# A Minibinder Interface on Ribonuclease H from Anaerofustis sp.

A phenylalanine on a helix of Anaerofustis sp. ribonuclease H lies amid the site examined here. Leucines from that helix and the neighbouring strands extend the nonpolar surface, and several lysines border it. All structures and binding outcomes described below were computed rather than measured.

Target sequence: MYKIYTDGSCLKNPGKGGWAFAIFKNNKLLQLGSGANSNTTNNRMELTAIIKALKFTKFKNIDIYSDSQWCINCAQNIWKKKANLDLWKEFENYSKTKNINFHWVKGHSGNKYNDFVDKLAFKEASQI

Starting minibinder, 89 residues: SKARLEAIKAELEKLEEENRGDPEVSRRIRAAIAMIQAMIDGDEERLEELLKTPAGYRGLVVVSKAAEKNPILAEGAQILFEAFLNSKN

Folding the sequences together gives this model.
Amino acid sequence: MYKIYTDGSCLKNPGKGGWAFAIFKNNKLLQLGSGANSNTTNNRMELTAIIKALKFTKFKNIDIYSDSQWCINCAQNIWKKKANLDLWKEFENYSKTKNINFHWVKGHSGNKYNDFVDKLAFKEASQI
Amino acid sequence: SKARLEAIKAELEKLEEENRGDPEVSRRIRAAIAMIQAMIDGDEERLEELLKTPAGYRGLVVVSKAAEKNPILAEGAQILFEAFLNSKN
């Protein structure tokens, strides 16, 4: 089972944002990804981090860790997708071939991998 | 060990040379080389300075992508990643 940590950040909402992911196998780093967007929202960056990780990975059985209740609940069809439908379409495209277990992580709770992707996403947002 | 760090540095220098046609990627690889060099030198202050920078973070990201098929670079990515985790930032 591969573990993926994701996070998004936005300096103003809306405004400059960043996203990041980290992919692990057996607690060893396999891959990092990150990027920025000059005019976006926090929810869009949170979801973009997940989409980018899914687009990158070839693994079919994955655990995704996120501190975004919105992303997780919408991805699991617990909440209706009322906004960001362009991104939700992209999410479906990359998720349909995968068995994904979503795990909520409390943000800023001392989880070192979540803290790392949080910092990376923030650094991306701050540099544009 | 210094010998391992020197081997990682040499692989990063090869990677930088292969990417000189892309100035941004080259710059990010040079940031990774600088972090490895700070470890070789035992220069903890310089290492912490680099770990705080966006270039340092982006250097780690670039090295992680190159590490997929290069075990020495994979070791380098892991060592750098652990340095970021243990940083006071």

The binder met this site mainly through its fourth and fifth helices. Each variant was made from, and compared with, the best design so far, termed the template.

## Helix 5, the C-terminus and the strand edge

The first variant carried Leu85Arg, in helix 5, where the leucine rested against the target's Lys112 and Tyr113. Its predicted affinity trailed that of the template by a wide margin. The arginine lost Tyr113 and brought its positive charge close to Lys112, so repulsion probably compounded the loss of nonpolar contact.

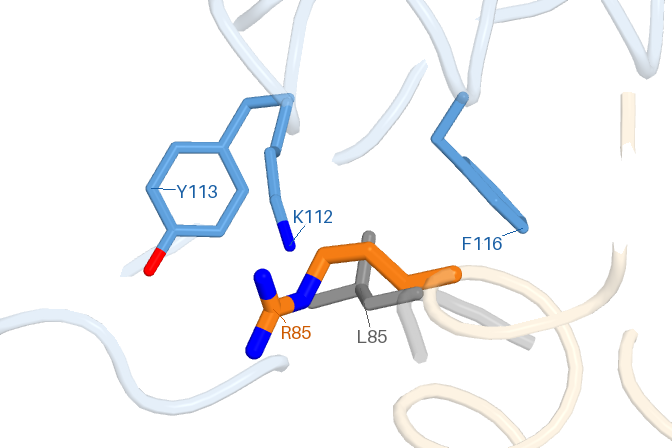
Leu85Arg beside Lys112, Tyr113 and Phe116, with the old side chain in gray, the new one in orange and target residues in blue. Throughout, dashed lines are the polar contacts of just the one model drawn; the text follows the consensus of the predictions, so the two can differ.

Ser64Tyr and Gln78Ile were introduced together. Ser64, in helix 4, touched the target's Leu32 and hydrogen-bonded to its backbone, while Gln78, in helix 5, bonded to the backbone of Leu29. Swapping in the pair left a far weaker predicted binder. Tyr64 lay across Leu29, Leu30 and Leu32, Ile78 found no steady partner, and both hydrogen bonds disappeared. Exposed strand backbone generally suits polar partners, but neither mutation could be blamed individually.

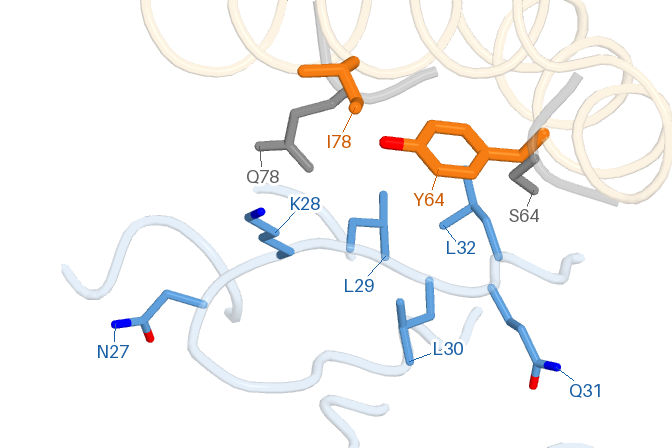
Ser64Tyr and Gln78Ile along target residues Asn27 to Leu32.

Leu85Phe put an aromatic ring in place of the leucine adjoining the target's Lys112 and Tyr113. So mutated, the binder was predicted to bind much less strongly. The ring kept both neighbours and also reached Phe116, so the contacts alone did not explain the decline. Together with the arginine result, it suggested a position suited to leucine's size and shape.

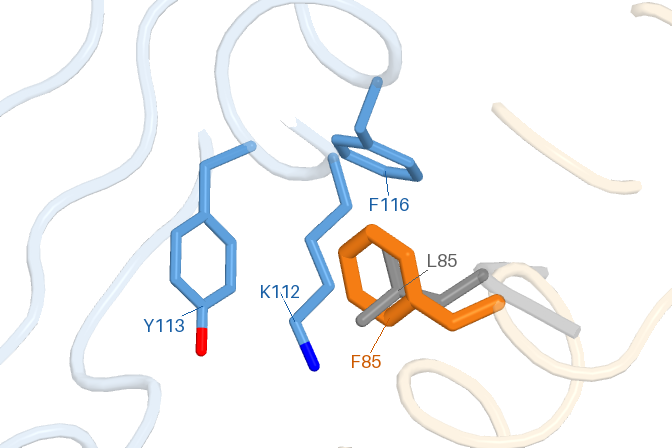
Leu85Phe with the target's Lys112, Tyr113 and Phe116.

Asn89Tyr changed the terminal loop residue, which formed a backbone hydrogen bond with the target's Lys119. The computed verdict was that binding held about steady. The tyrosine lay against Lys119 instead, and a flexible chain end may accept either arrangement. The binder's Tyr57 also lost touch with Phe116 and Lys119, and its Lys52 with Lys123, evidently at little net cost.

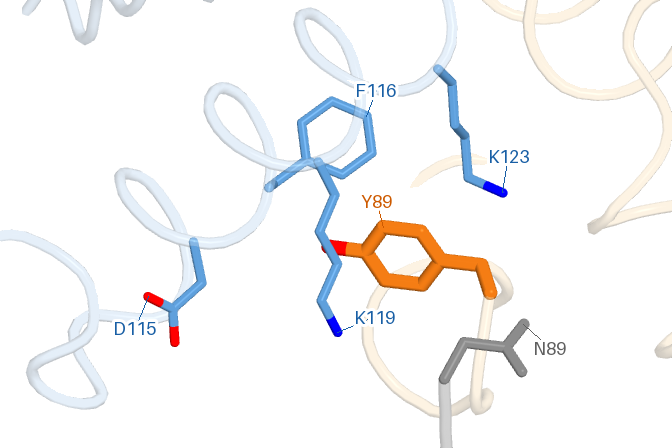
Asn89Tyr near the target's Asp115, Phe116, Lys119 and Lys123.

Ser64Leu removed the hydroxyl of the serine bonded to the target's Leu32 backbone. Its modelled effect on binding was roughly neutral. The leucine gave up the hydrogen bond but spread along the strand from Leu29 to Leu32, plausibly recovering through nonpolar contact what it had lost.

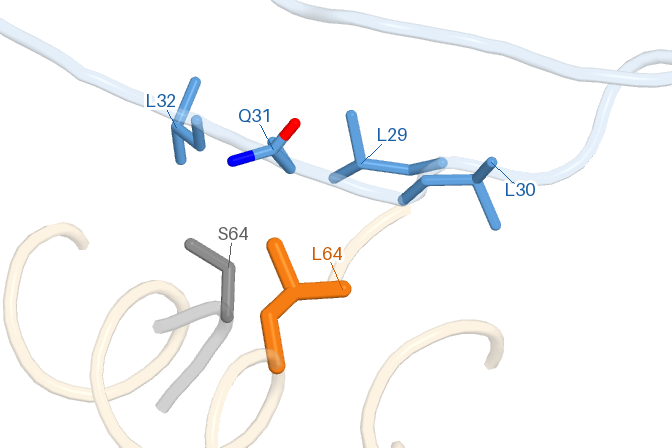
Ser64Leu against the target's Leu29, Leu30, Gln31 and Leu32.

## Helix 4 and its neighbours on the nonpolar patch

Tyr57Met altered a helix 4 residue that lay against the target's Phe116, Lys119, Leu120 and Lys123. In this variant, the predicted association was about as strong as in the template. Methionine retained the same partners, implying that a long nonpolar side chain could serve without a ring or hydroxyl. Lysines can accommodate such a neighbour along their hydrocarbon stems.

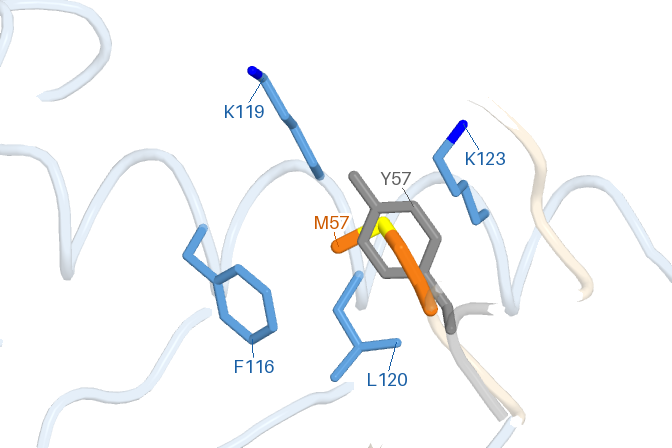
Tyr57Met among the target's Phe116, Lys119, Leu120 and Lys123.

Val61Trp enlarged the helix 4 residue seated between the target's Leu32 and Leu120. The computed affinity fell far short of the template's. Tryptophan touched Leu32 and Gly33 and hydrogen-bonded to the Leu32 backbone, but no longer reached Leu120. It was probably too bulky for the space that valine filled between strand and helix.

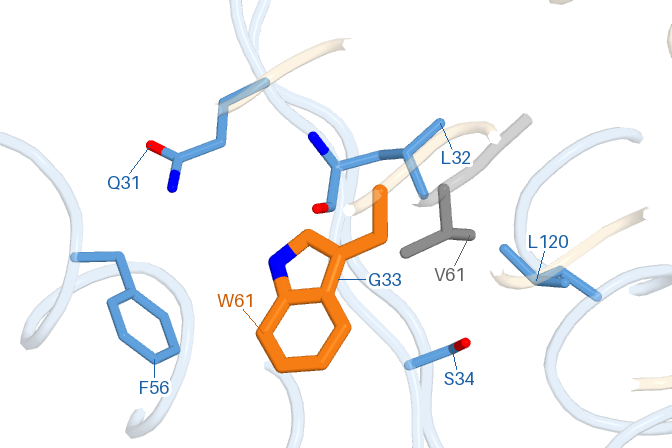
Val61Trp with nearby target residues, including Leu32, Gly33 and Leu120.

The next variant combined Tyr57Glu with Ser64Tyr, replacing the tyrosine on the target's helix and the serine bonded to its Leu32 backbone. These mutations yielded a much weaker binder in the prediction. Glu57 formed a salt bridge with Lys123 and a hydrogen bond to the Leu120 backbone, but lost Lys119. Tyr64 again covered Leu29, Leu30 and Leu32, while the strand hydrogen bonds from binder positions 64 and 78 were absent. Its presence in both poorly performing pairs made Tyr64 suspect, although it was never tested alone.

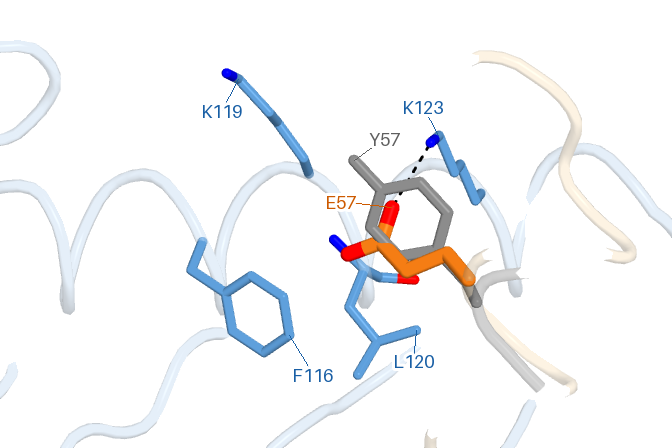
Tyr57Glu facing the target's Phe116, Lys119, Leu120 and Lys123.

Leu60Met exchanged the helix 4 leucine that contacted the target's Leu32 and Phe116. The resulting binder was expected to bind about as strongly as the template. Methionine preserved both contacts, as might be anticipated of a flexible, nonpolar side chain of similar volume.

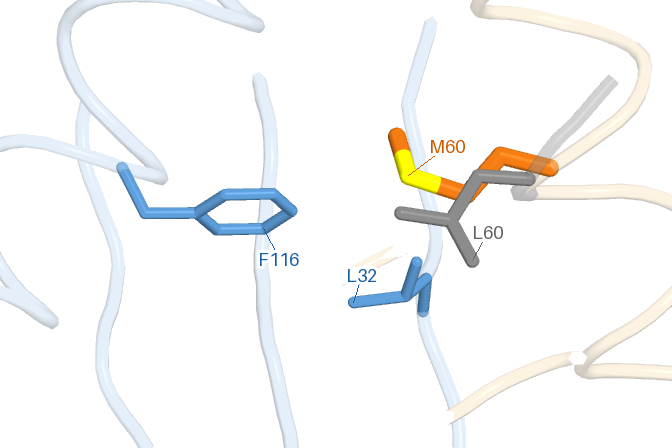
Leu60Met beside the target's Leu32 and Phe116.

Ala77Trp added a large ring system to helix 5, where alanine only grazed the target's Leu29. By the computed verdict, binding worsened. Tryptophan reached Leu29, Leu32 and Phe116, but the binder shifted on the target. Making room for the ring may have disturbed the fit more than the added contact could repay.

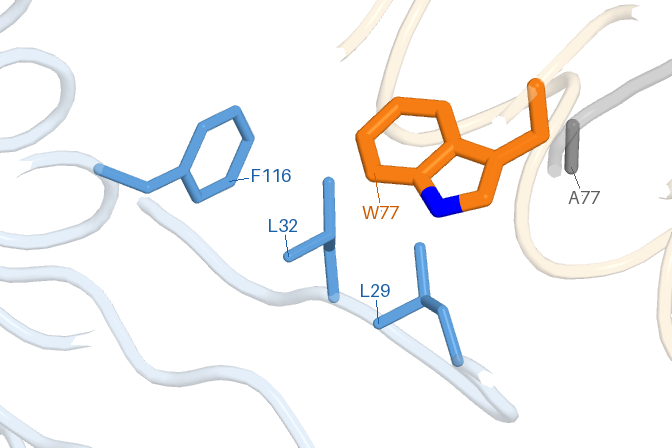
Ala77Trp with the target's Leu29, Leu32 and Phe116.

Val61Leu slightly lengthened the side chain between the target's Leu32 and Leu120. The predicted effect was detrimental, though less so than with tryptophan. Leucine still touched both residues, so the partners offered no explanation, but the trend was consistent with a space closely matched to valine.

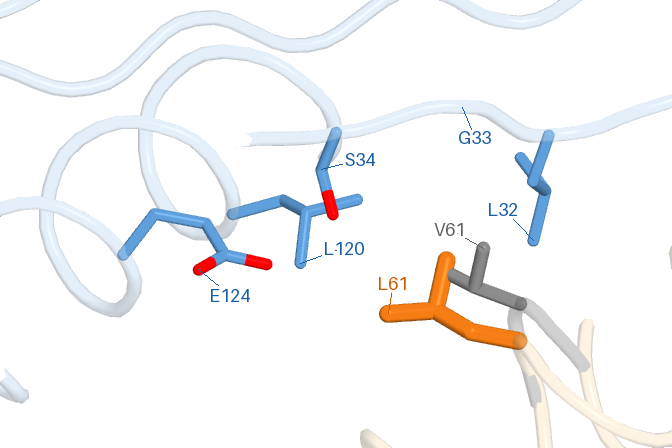
Val61Leu near the target's Leu32, Gly33, Ser34, Leu120 and Glu124.

Tyr57Ser was paired with Phe84Met. The tyrosine spanned the target's helix from Phe116 to Lys123, and the phenylalanine, in helix 5, leaned on Phe116. In this variant, the modelled interaction was weaker than in the template. Met84 kept its partner, whereas Ser57 offered only a hydrogen bond to Lys123, and the binder's Leu60 parted from Phe116. Reduced nonpolar coverage was a plausible cause, though the two mutations were not separated.

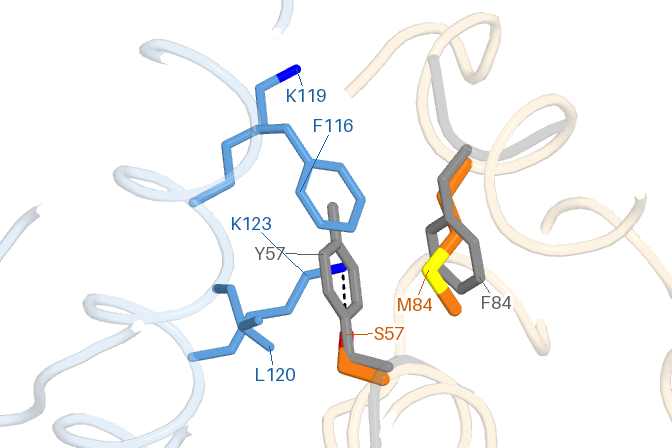
Tyr57Ser and Phe84Met around the target's Phe116, Lys119, Leu120 and Lys123.

Ser64Gly removed the side chain that touched the target's Leu32 and bonded to its backbone. The predicted affinity lay far below that of the template. Glycine made only glancing contact with Leu30, Gln31 and Leu32. Unlike leucine, it supplied nothing in exchange for the hydrogen bond, and its flexibility may also have loosened helix 4.

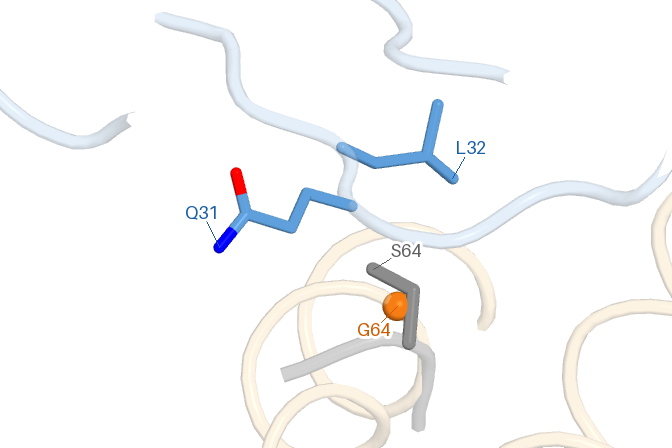
Ser64Gly opposite the target's Gln31 and Leu32.

Leu60Phe and Phe81Ile were made jointly. Leu60 contacted the target's Leu32 and Phe116, while Phe81, in helix 5, sat among Phe24, Leu29, Tyr113 and Phe116. The exchange left a far poorer predicted binder. Phe60 kept the leucine's partners, but Ile81 lost Phe24 and Tyr113 while gaining Leu32, and the binder moved on the target. Isoleucine probably filled this aromatic pocket less well, although crowding by Phe60 could not be excluded.

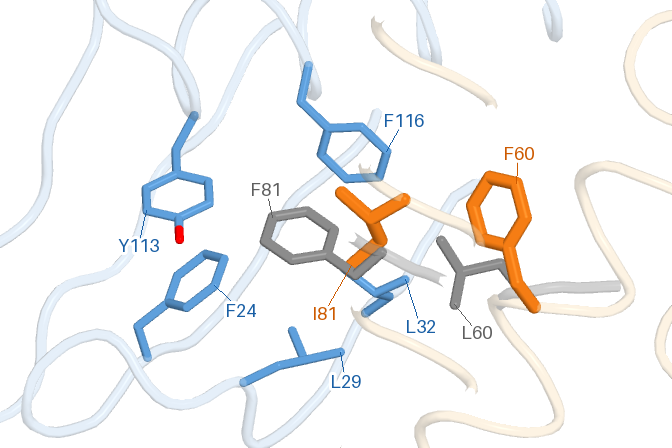
Leu60Phe and Phe81Ile among the target's Phe24, Leu29, Leu32, Tyr113 and Phe116.

Tyr57Lys placed a positive charge where tyrosine had met the target's Phe116, Lys119, Leu120 and Lys123. With this mutation, the binder was predicted to bind far less strongly. Only the Leu120 contact survived. Since the similarly long but uncharged methionine had been tolerated, repulsion from Lys119 and Lys123 was a likely reason.

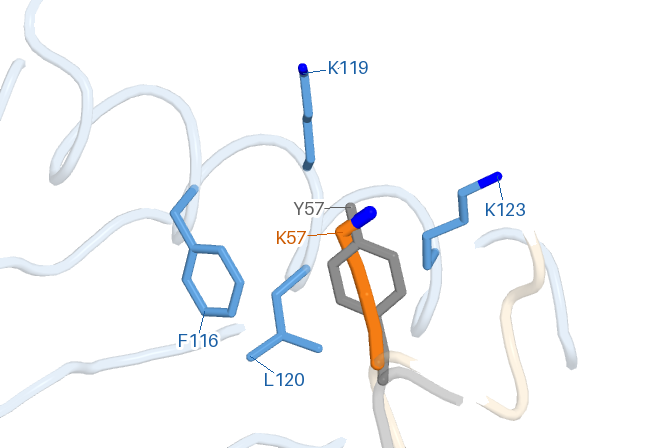
Tyr57Lys with the target's Phe116, Lys119, Leu120 and Lys123.

## Helices 2 to 4, at and behind the contact surface

Val62Ala shortened a helix 4 residue that had no steady contact with the target. The computed verdict was improved binding, and this variant became the template. Alanine made no steady contact either, so the interface did not account for the gain. Its greater preference for helices might have stabilized the segment bearing the binder's Leu60, Val61 and Ser64.

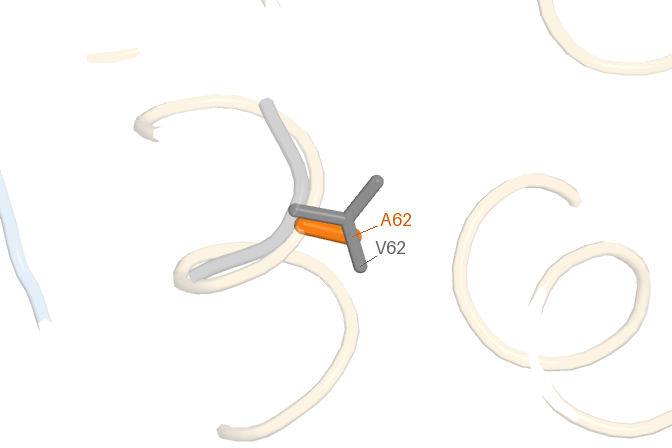
Val62Ala, with no target residue close enough to be drawn.

Lys52Glu and Pro54Ser were then added together. Lys52, in helix 3, formed a backbone hydrogen bond with the target's Lys123, and Pro54, in helix 4, touched Lys123 and Gln127 in the current template. Their predicted effect was favorable, and both were carried forward. Glu52 kept the backbone bond, while Ser54 lay against Gln127 and hydrogen-bonded to it. Either that bond or the charge reversal near a lysine-rich surface could have helped, although Glu52 formed no salt bridge with the target.

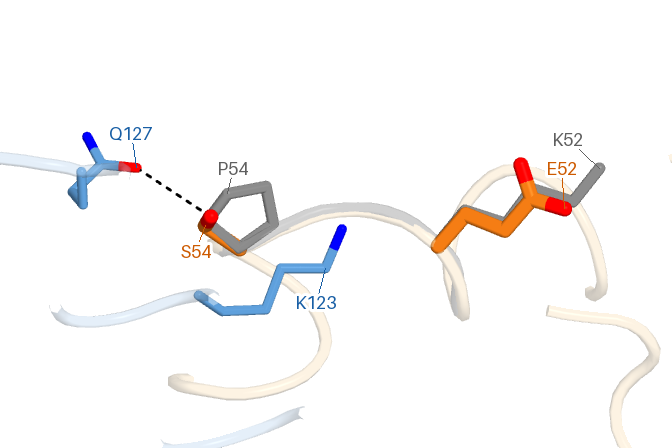
Lys52Glu and Pro54Ser near the target's Lys123 and Gln127.

Val61His introduced a polar ring at the position between the target's Leu32 and Leu120. In this variant, the computed interaction was much weaker than in the template. Like tryptophan, histidine bonded to the Leu32 backbone and lost Leu120. Every larger replacement had thus fared worse than valine, suggesting that a snug nonpolar fit mattered more here than a hydrogen bond.

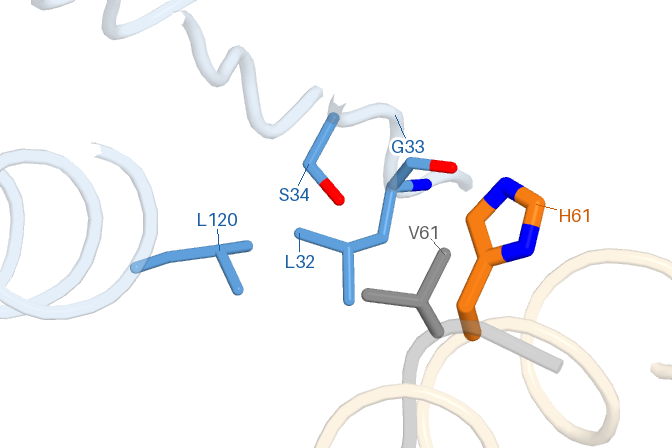
Val61His beside the target's Leu32, Gly33, Ser34 and Leu120.

Arg28Leu changed a residue in the binder's helix 2 that lacked steady target contact. The predicted affinity exceeded that of the template, and the mutation was retained. Leucine likewise stayed clear of the target, but the binder's Arg58 gained contact with Glu124 and a hydrogen bond to Gln127. The benefit was presumably indirect, perhaps arising from the binder's internal packing or its reduced positive charge.

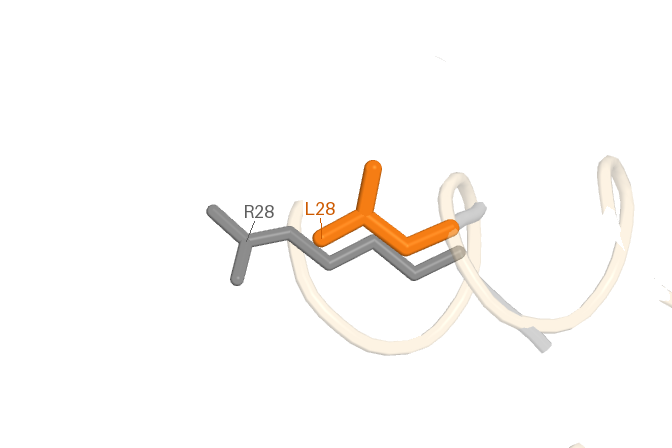
Arg28Leu, with no target residue near enough to be shown.

## The whole interface

The best design combined Arg28Leu, Lys52Glu, Pro54Ser and Val62Ala. It was predicted to bind far better than the starting design, and its interface was modelled with confidence.

Final sequence: SKARLEAIKAELEKLEEENRGDPEVSRLIRAAIAMIQAMIDGDEERLEELLETSAGYRGLVAVSKAAEKNPILAEGAQILFEAFLNSKN

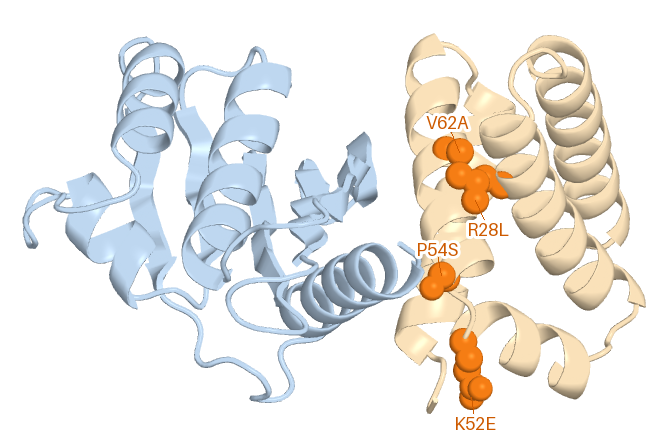
The final complex, with the target in pale blue, the binder in pale orange and the side chains that differ from the start as orange spheres.

The predictions favored a closely fitted nonpolar centre over the target's Leu32, Phe116 and Leu120. On the binder, this meant tyrosine or methionine at position 57, leucine or methionine at 60, compact valine at 61, and leucine at 85 against Lys112 and Tyr113. Phe81, reaching Phe24 and Tyr113, and Phe84, beside Phe116, completed the centre, although neither was varied alone.

Around it, the favored design used polar partners. The binder's Ser64, for which leucine also served, joined Lys65 and Gln78 in hydrogen bonding along the target's strand. Glu52, Ser54 and Arg58 engaged the target's helix at Lys123, Glu124 and Gln127. Alanine at 62 and leucine at 28 were preferred without steady contact of their own.

The predictions disfavored positive charge at binder positions 57 and 85, extra bulk at 61, 77 and 85, and glycine or possibly tyrosine at 64. Larger side chains that reached new target residues brought no predicted gain. The favored course was to preserve the fit of the centre and adjust its rim and the supporting helices.